The target is a serine/threonine protein phosphatase, or possibly just one domain of it, and the binder is an 83-residue minibinder.

Target sequence: MPPESWIEHRRPGDRERLGWIRPDGDGFVAHDALGREATGTVDWLTAEEALEERGLHWLADLYQLDLPDGTRERVRIVEVTPERVVVKVDDFGAVDVVTASYVLPFPAPDTLRPFEGDASTFEGGLLPA

Starting binder: SKYIEDVVDEDFEELKERGVKFIKLIPEDPNVKPPLIFKYDENGELEVFLIVEKDGNIKVYEIKSVQELKDIAEEYKLRLYLN

In silico complex, binder last:
Amino acid sequence: MPPESWIEHRRPGDRERLGWIRPDGDGFVAHDALGREATGTVDWLTAEEALEERGLHWLADLYQLDLPDGTRERVRIVEVTPERVVVKVDDFGAVDVVTASYVLPFPAPDTLRPFEGDASTFEGGLLPA
Amino acid sequence: SKYIEDVVDEDFEELKERGVKFIKLIPEDPNVKPPLIFKYDENGELEVFLIVEKDGNIKVYEIKSVQELKDIAEEYKLRLYLN
């Protein structure tokens, strides 16, 4: 669960939860939708702008998960809650294939990282209607 | 634009041909704002993802067929345009 000092930040208009902003000294730190630090200590407006610029589309990216046995899994995020992050081993687009899942803590651990070599990083989440 | 129930596979292929990377689905309920994210795989196949938030919980769906998209929209009681 996010600490109570973390202020939930939702985009105006569409109300998607982009993350949280917490006080830190005379400034603030933005935490992304996985609960991980998205900024250093910055002013409030900068923290808001960082989360809004990032959006949520990046949750659909490909990731790697380092396992305790030293291996890496190529995974996709399937669920994010204030209590957990659930990932599954990528099925490479196969239909009707069940792959292994892993339940990770929230905030997501540093063993979950963007997949090396993913050339598809999409900008901004929302197109105008 | 289309209601989600009228979307067919050819609509997704058209988006790929146009180079569209992201679409916001516009639900009739203003309190539901799921983004729809399009991403090409390594072989140029169209990959479609839907990110939905309900009750503070985010689900990320990889959409492999139009019927799967319709099933998810029904589960969340969404009426969506695809434009």
């Amino acid at each position: 669960m996010p600490p109570e000092s973390w202020i939930e930040h939702r985009r105006p208009g569409d109300r998607e939860r982009l993350g949280w902003i917490r006080p830190d000294g005379d400034g603030f730190v933005a935490h992304d939708a996985l609960g991980r630090e998205a900024t250093g200590t910055v002013d409030w407006l900068t923290a808001e702008e960082a989360l809004e610029e990032r959006g949520l589309h990046w949750l659909a990216d490909l990731y790697q998960l380092d396992l305790p046995d030293g291996t890496r899994e190529r995974v996709r995020i399937v669920e994010v809650t204030p209590e957990r992050v659930v990932v599954k081993v990528d099925d490479f687009g196969a239909v009707d294939v069940v792959t292994a899942s892993y339940v990770l803590p929230f905030p997501a651990p540093d063993t979950l990282r963007p997949f090396e070599g993913d050339a598809s990083t999409f900008e901004g989440g929302l197109l105008p209607a | 634009s289309k209601y989600i129930e009228d979307v067919v596979d050819e609509d997704f292929e058209e988006l790929k041909e146009r180079g569209v990377k992201f679409i916001k689905l516009i639900p009739e309920d203003p309190n539901v704002k799921p983004p729809l994210i399009f991403k090409y795989d390594e072989n140029g196949e169209l990959e479609v993802f839907l990110i939905v938030e309900k009750d503070g919980n985010i689900k990320v769906y990889e959409i492999k067929s139009v019927q799967e998209l319709k099933d998810i929209a029904e589960e969340y009681k969404l009426r969506l345009y695809l434009n």

The site on the target spans a helix carrying L56, H57 and A60, an exposed strand from R76 to T81, a charged stretch from R10 to R17, a loop around D91 and the C-terminal tail. The binder's fourth strand pairs with that exposed strand, backbone to backbone.

Every structure here is computed, and every verdict on binding comes from a prediction, not a measurement. Edits always refer to the binder. Each mutant is built on the working design, the best so far, and compared with it.

Q: We begin with K59L and E62M on the fourth strand. K59 rests against target E79, and E62 sits near the like charges of target D90 and D91. Is this mutant predicted to bind more strongly or more weakly?

A: Far more weakly. The model cannot place it reliably, so there are no new contacts to read. Two greasy side chains may suit this acidic surface poorly.

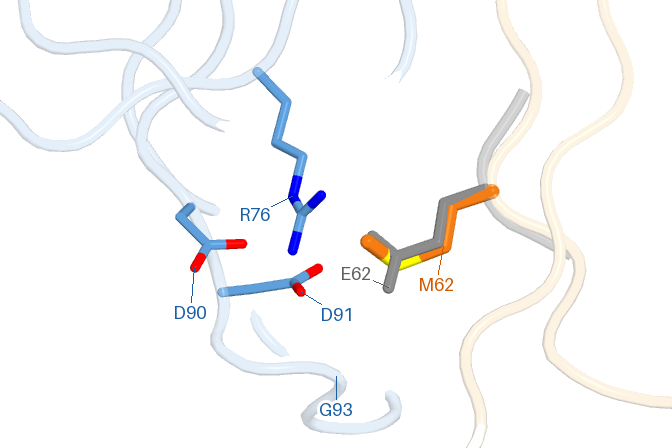
E62M near target R76, D90 and D91, with the old side chain gray, the new one orange and target residues blue. The close-ups each come from a single predicted structure, whose polar contacts are dashed; the discussion ignores those that don't recur across predictions.

Q: What is the expected effect of I51W, E53F and E62Q? I51 touches target L56, E53 makes a salt bridge to target R10 and a hydrogen bond to R17's backbone, and E62 faces the aspartates.

A: A large drop in binding, again without a trustworthy pose. Added bulk and the lost salt bridge are both plausible causes.

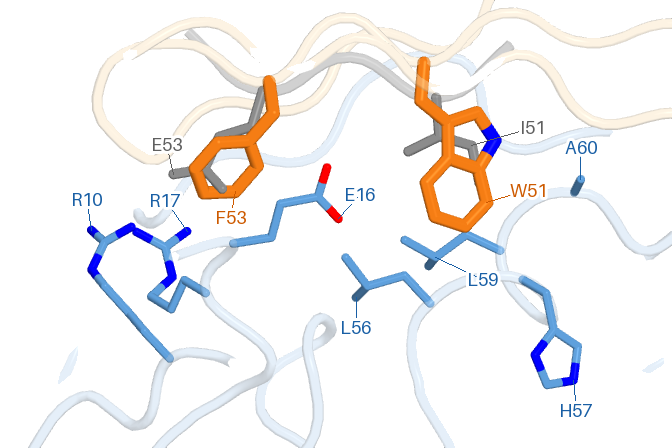
E53F and I51W with target R10, R17 and L56.

Q: F22, on the first strand, lies against target H57, F122 and L127, while K33, on the second, grazes target D14 and E16. After F22N and K33T, is predicted binding up, down or flat?

A: Up, and this becomes the working design. N22 has no steady contact, while T33 settles against target R15 and E16. Binder K24 loses its salt bridge to target D14, so the contacts do not readily explain the gain.

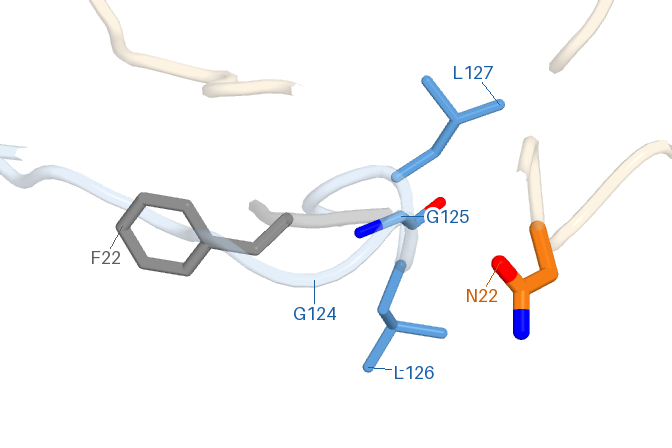
F22N near target G124 to L127, with the old binder laid onto the new pose.

Q: Would N31L, I37F, G56L and E62D be worth keeping? N31 has no steady partner, I37 brushes target E123, G56's backbone bonds to target R17, and E62 is near target D91.

A: No, predicted binding declines. F37 meets target H57 and E123, and the new leucine at 56 reaches target P82. Added contacts evidently guarantee nothing, and the binder's loop may need glycine's flexibility.

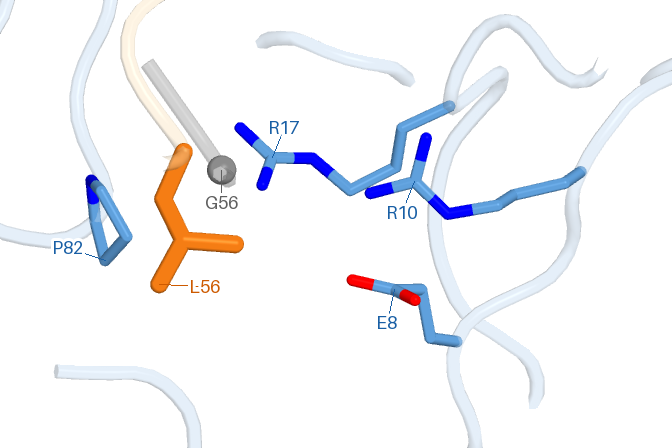
G56L beside target R17 and P82.

Q: How does modelled binding shift with S1G, P35T, N43K and E45K? Only P35, on the second strand, touches the target, grazing E16.

A: It shifts upward, and all four edits carry forward. T35 hydrogen-bonds to target E16, which proline cannot do, and K45 grazes target G93. Binder K16, V20 and L36 also engage the target's tail. The hydroxyl plausibly helps, though no edit is isolated.

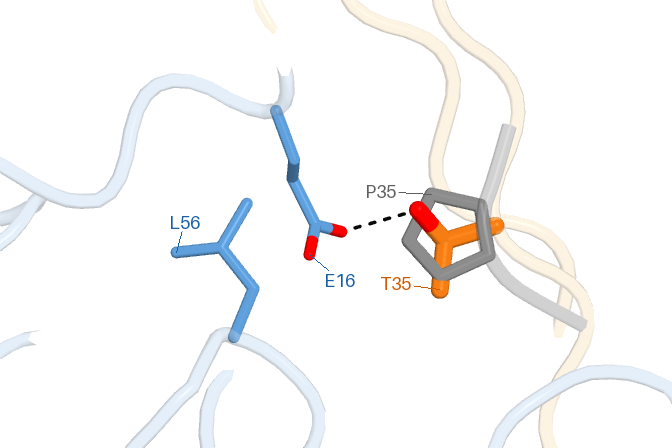
P35T with target E16 and L56.

Q: Can I order T35G, L36R and K59R without losing binding? T35 bonds to target E16, L36's backbone pairs with target G125, and K59 rests on target E79.

A: No, binding is predicted to drop. The pose moves, R36 forms salt bridges with target D14 and E16 but nears R11, and R59 forms one with target E79. These apparently fail to repay the lost threonine hydrogen bond and tail contacts.

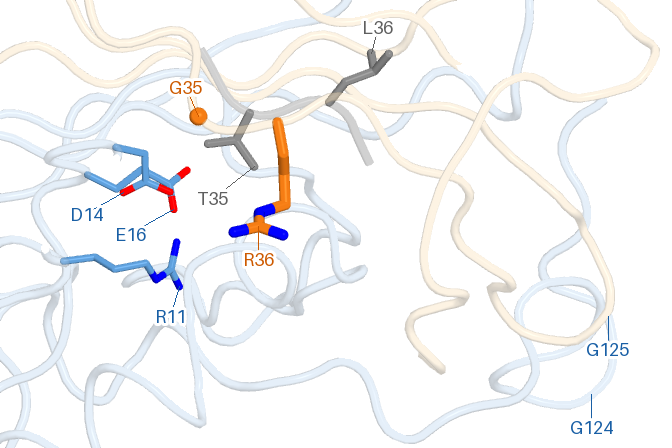
L36R and T35G near target R11, D14, E16 and G125.

Q: T33 touches target E16, the third strand's F49 covers target A60 and R76, and V60 nestles against target A60, I77 and V78. Is a mutant with T33R, F49E and V60I predicted to be stronger or weaker?

A: Neither, so the working design stands. R33 bonds to target R15's backbone but approaches R10, and I60 also reaches target L59. E49 forms a salt bridge with target R76, perhaps compensating for the missing ring.

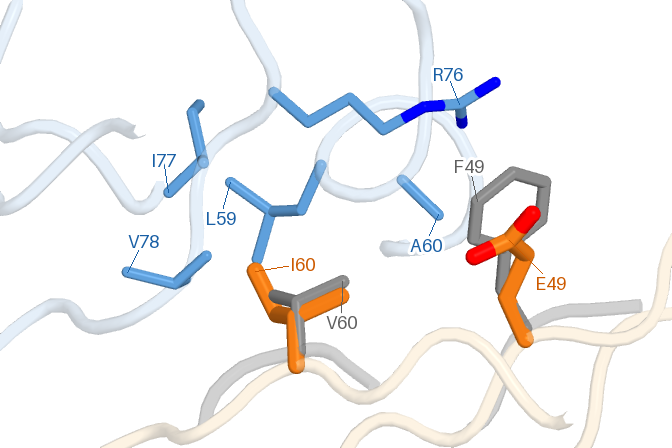
V60I and F49E with target L59, A60, R76 and V78.

Q: What should we expect from F38Y, L46F and I58V? F38 lies along the target's tail from G125 to P128, L46 touches target P128, and I58 touches target L59 and pairs with V80.

A: Little change in predicted binding. Y38 covers less tail and F46 loses contact. V58 keeps the backbone pairing, which probably matters more.

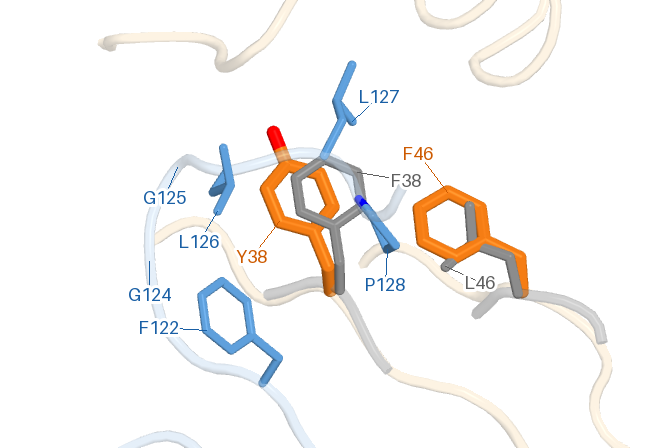
F38Y and L46F by target F122 and G125 to P128.

Q: I37 now leans on target H57, F49 covers target A60 and R76, and G56 bonds to target R17. Up, down or flat in the model after I37Y, F49Q and G56L?

A: Down, with a shifted pose. Y37 hydrogen-bonds to target E16, while Q49 bonds to target H57 and leaves R76. Twice now, an aromatic at 37 and leucine at 56 accompany a decline, so either could be responsible.

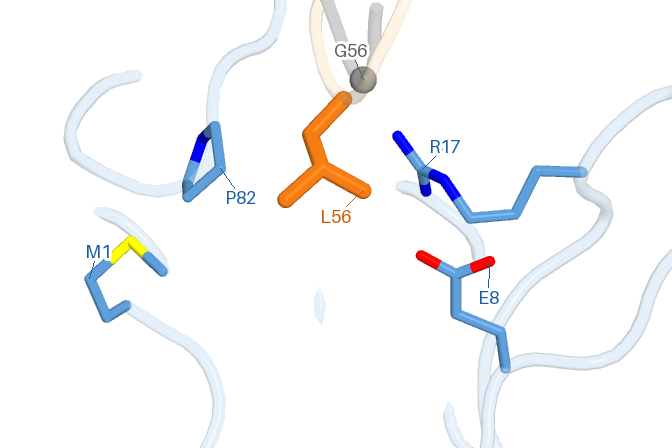
G56L with target E8, R17 and P82.

Q: Loop residue P30 has no steady contact, F38 lines the target's tail, and Y40 touches target P128. Are P30W, F38A and Y40W worth adopting?

A: Not especially; predicted binding barely changes. A38 only skims the tail, but W40 pairs with target T121 and rests on E123, and W30's backbone bonds to target R15. The tail seems able to rearrange.

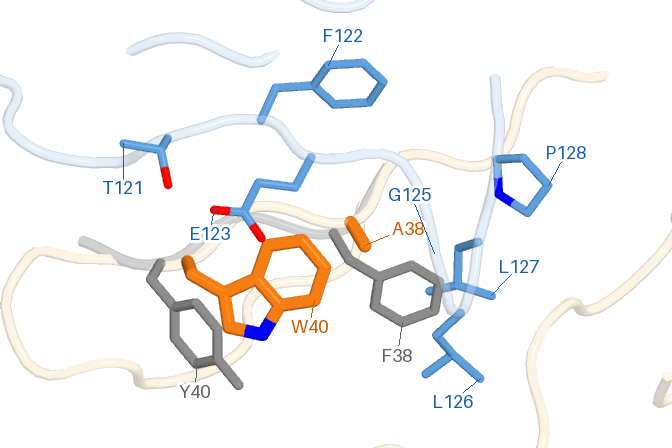
F38A and Y40W along target T121 to E123 and G125 to P128.

Q: T33 touches target E16, I37 touches target H57, E53 pairs with target R10, and E62 faces target D90 and D91. Which way does computed binding move with T33S, I37N, E53P and E62K?

A: Downward, and the pose changes. K62 gains salt bridges to both aspartates, though it nears target R76. P53 gives up the R10 salt bridge and may distort its strand, possibly outweighing that gain.

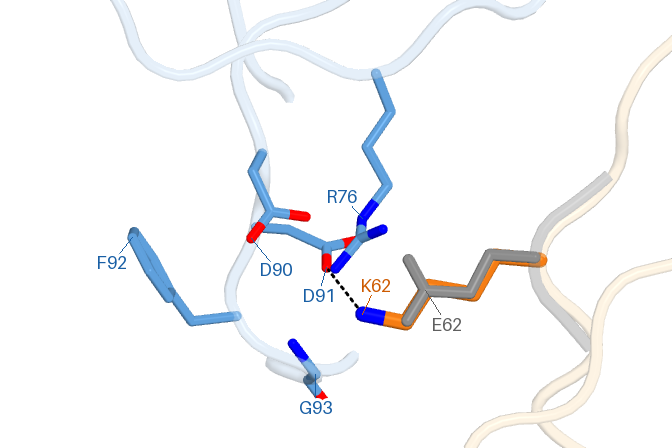
E62K among target R76, D90 and D91.

Q: K39, on the second strand, forms a salt bridge with target D61, and V60 sits where the target's helix and strand meet. Are K39E and V60Y safe to order?

A: No, predicted binding falls sharply, and no reliable pose emerges. Glutamate would likely repel target D61, and tyrosine may overfill valine's space.

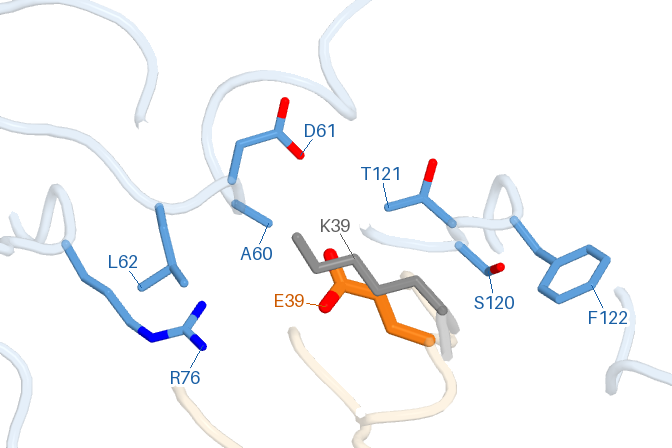
K39E near target D61, R76 and S120.

Q: Helix residue K16 holds target P128 and A129, the backbones of K21 and L36 bond to the target's tail, and I37 touches target H57. Stronger or weaker in the model with K16L, K21G, L36I and I37L?

A: About on par. L37 keeps its H57 contact, while the other three lose their hold, suggesting those tail contacts are dispensable.

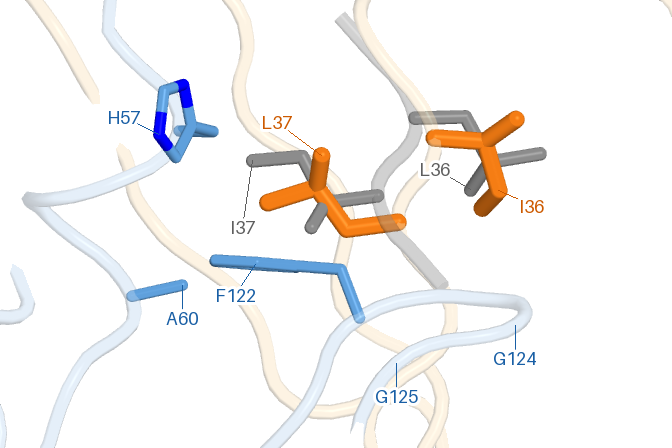
I37L and L36I near target H57, F122 and G125.

Q: What is the expected effect of L36E and F38E, where the old backbones bond to target G125 and F122 and F38's ring lines the tail?

A: Essentially none. Neither glutamate finds a steady partner, and the pose shifts, bringing binder E42 to target S120. Again the tail looks adaptable.

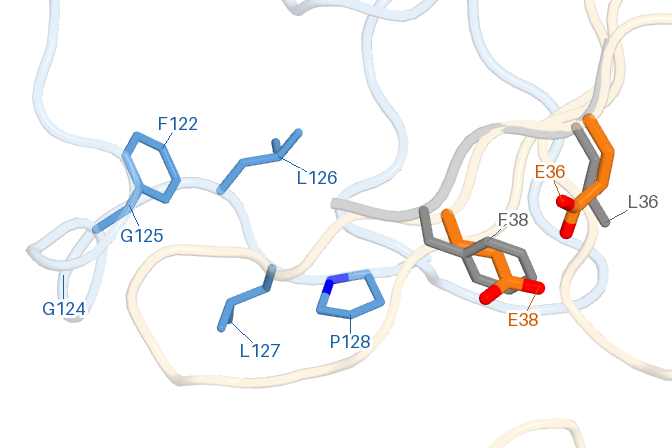
F38E and L36E beside target F122 and G125 to P128.

Q: F49 covers target A60 and R76, N57 touches target T81, and V60 pairs with target V78. Is predicted binding up, down or flat after F49P, N57Q and V60W?

A: Far down, with no dependable placement. Proline may disrupt the third strand, and tryptophan, like tyrosine, may be too large for position 60.

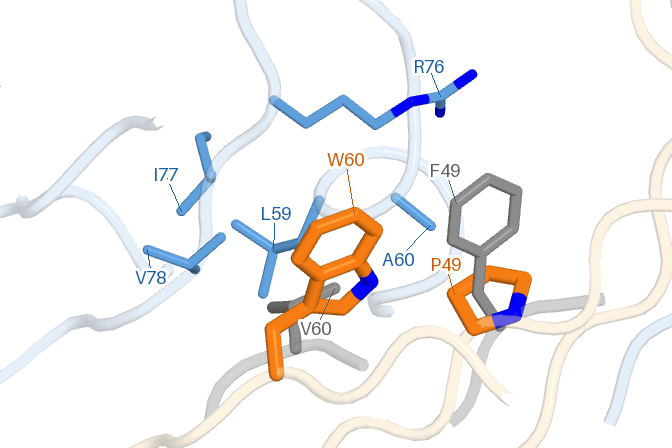
V60W and F49P with target A60, R76 and V78.

Q: Would I23H, N57Q and V60L be worth keeping? I23's backbone bonds to target G125, N57 touches target T81, and V60 pairs with target V78.

A: Not particularly; predicted binding stays level despite a shifted pose. H23 loses contact, Q57 stays on T81, and L60 keeps the pairing while touching target L59. This points away from N57Q as the cause of the previous drop.

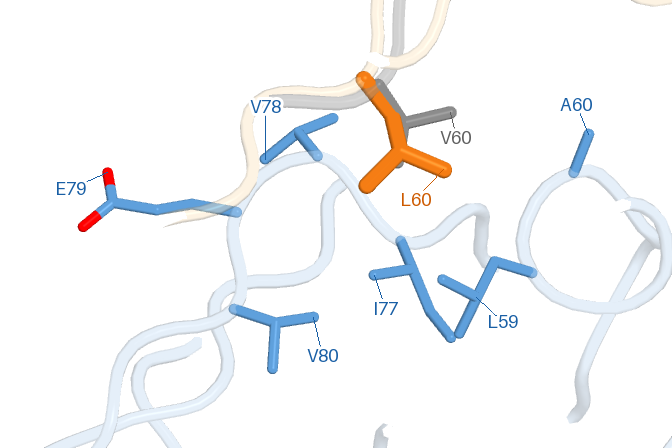
V60L against target L59, A60 and V78.

Q: F38 lines the target's tail, and E62 sits near target D90 and D91. How does modelled binding shift with F38L and E62D?

A: It hardly moves. L38 keeps much of the tail packing and D62 remains near D91, so the chemistry is largely preserved.

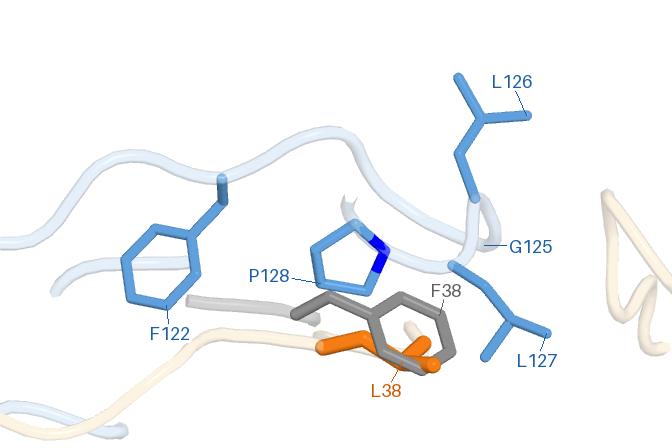
F38L with target G125, L127 and P128.

Q: N31 has no steady partner, F38 lines the tail, F49 covers target A60 and R76, and E53 pairs with target R10. Can I safely order N31I, F38L, F49L and E53R?

A: No, binding likely drops. L49 leaves R76, and R53 trades the salt bridge for contact with target E16 and R17. Since F38L was just tolerated, losing these arginine partners is the likelier cause.

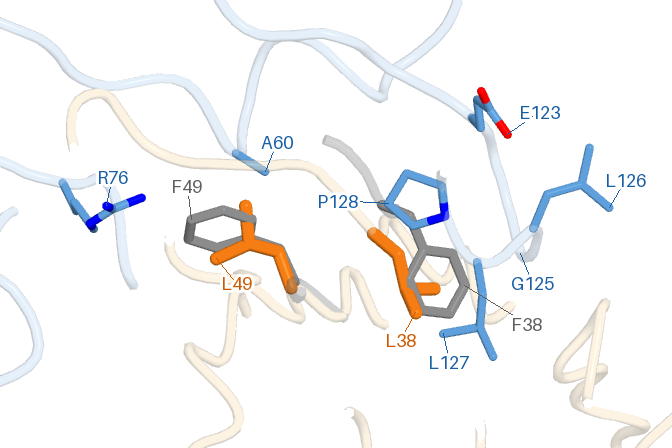
F38L and F49L with target A60, R76 and G125.

Q: K16 holds target P128 and A129, I37 touches target H57, and loop residue E42 grazes target G117. Is a mutant with K16A, I37V and E42K predicted to be stronger or weaker?

A: Stronger, and it becomes the working design. A16 only skims the tail, V37 touches target H57 and F122, and K42 forms a salt bridge with target D118. Better charge matching and fit may both contribute.

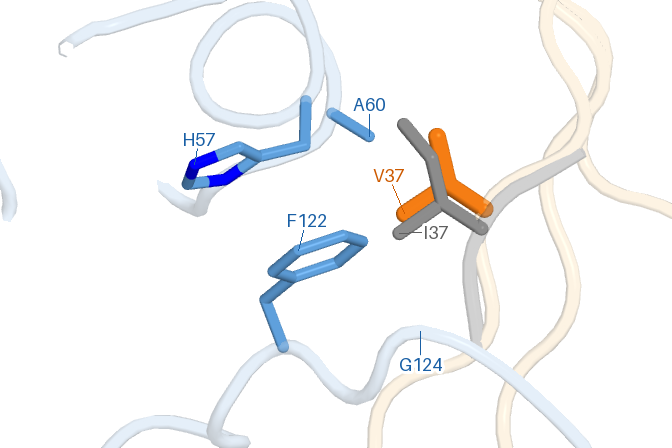
I37V with target H57 and F122.

That mutant is the best overall, with a confidently modelled interface and far better predicted binding than the start. It carries S1G, K16A, F22N, K33T, P35T, I37V, E42K, N43K and E45K.

Final binder: GKYIEDVVDEDFEELAERGVKNIKLIPEDPNVTPTLVFKYDKKGKLEVFLIVEKDGNIKVYEIKSVQELKDIAEEYKLRLYLN

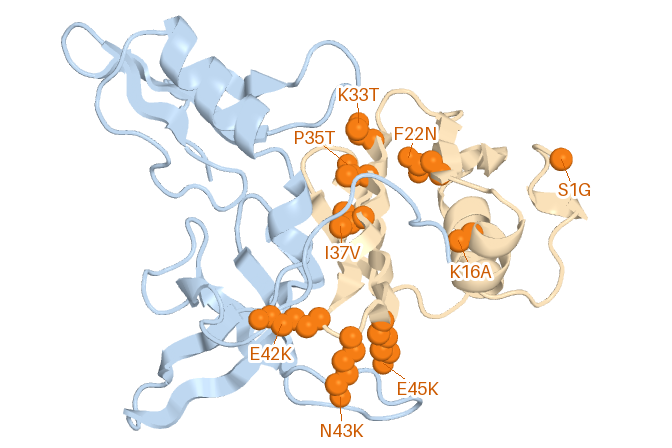
The final complex, with the target pale blue, the binder pale orange and side chains that differ from the start as orange spheres.

So what does this target want? Edits came in groups, so each preference is an inference. The predictions favor backbone pairing of binder positions 58 and 60 with target V80 and V78, with valine, isoleucine or leucine at 60. They favor a small aliphatic at 37 against target H57, and phenylalanine at 49 over target A60 and R76, though glutamate is tolerated there.

Around that core, they favor polar partners: binder E53 for target R10, E47 for R76, K39 for D61, K42 for D118 and T35 for E16. Tail-facing positions such as 36 and 38 are more forgiving. The predictions disfavor aromatics at 37 and 60, proline at 49 or 53, leucine in place of G56, and giving up the acid at 53 or even at 62, despite the target aspartates beside it.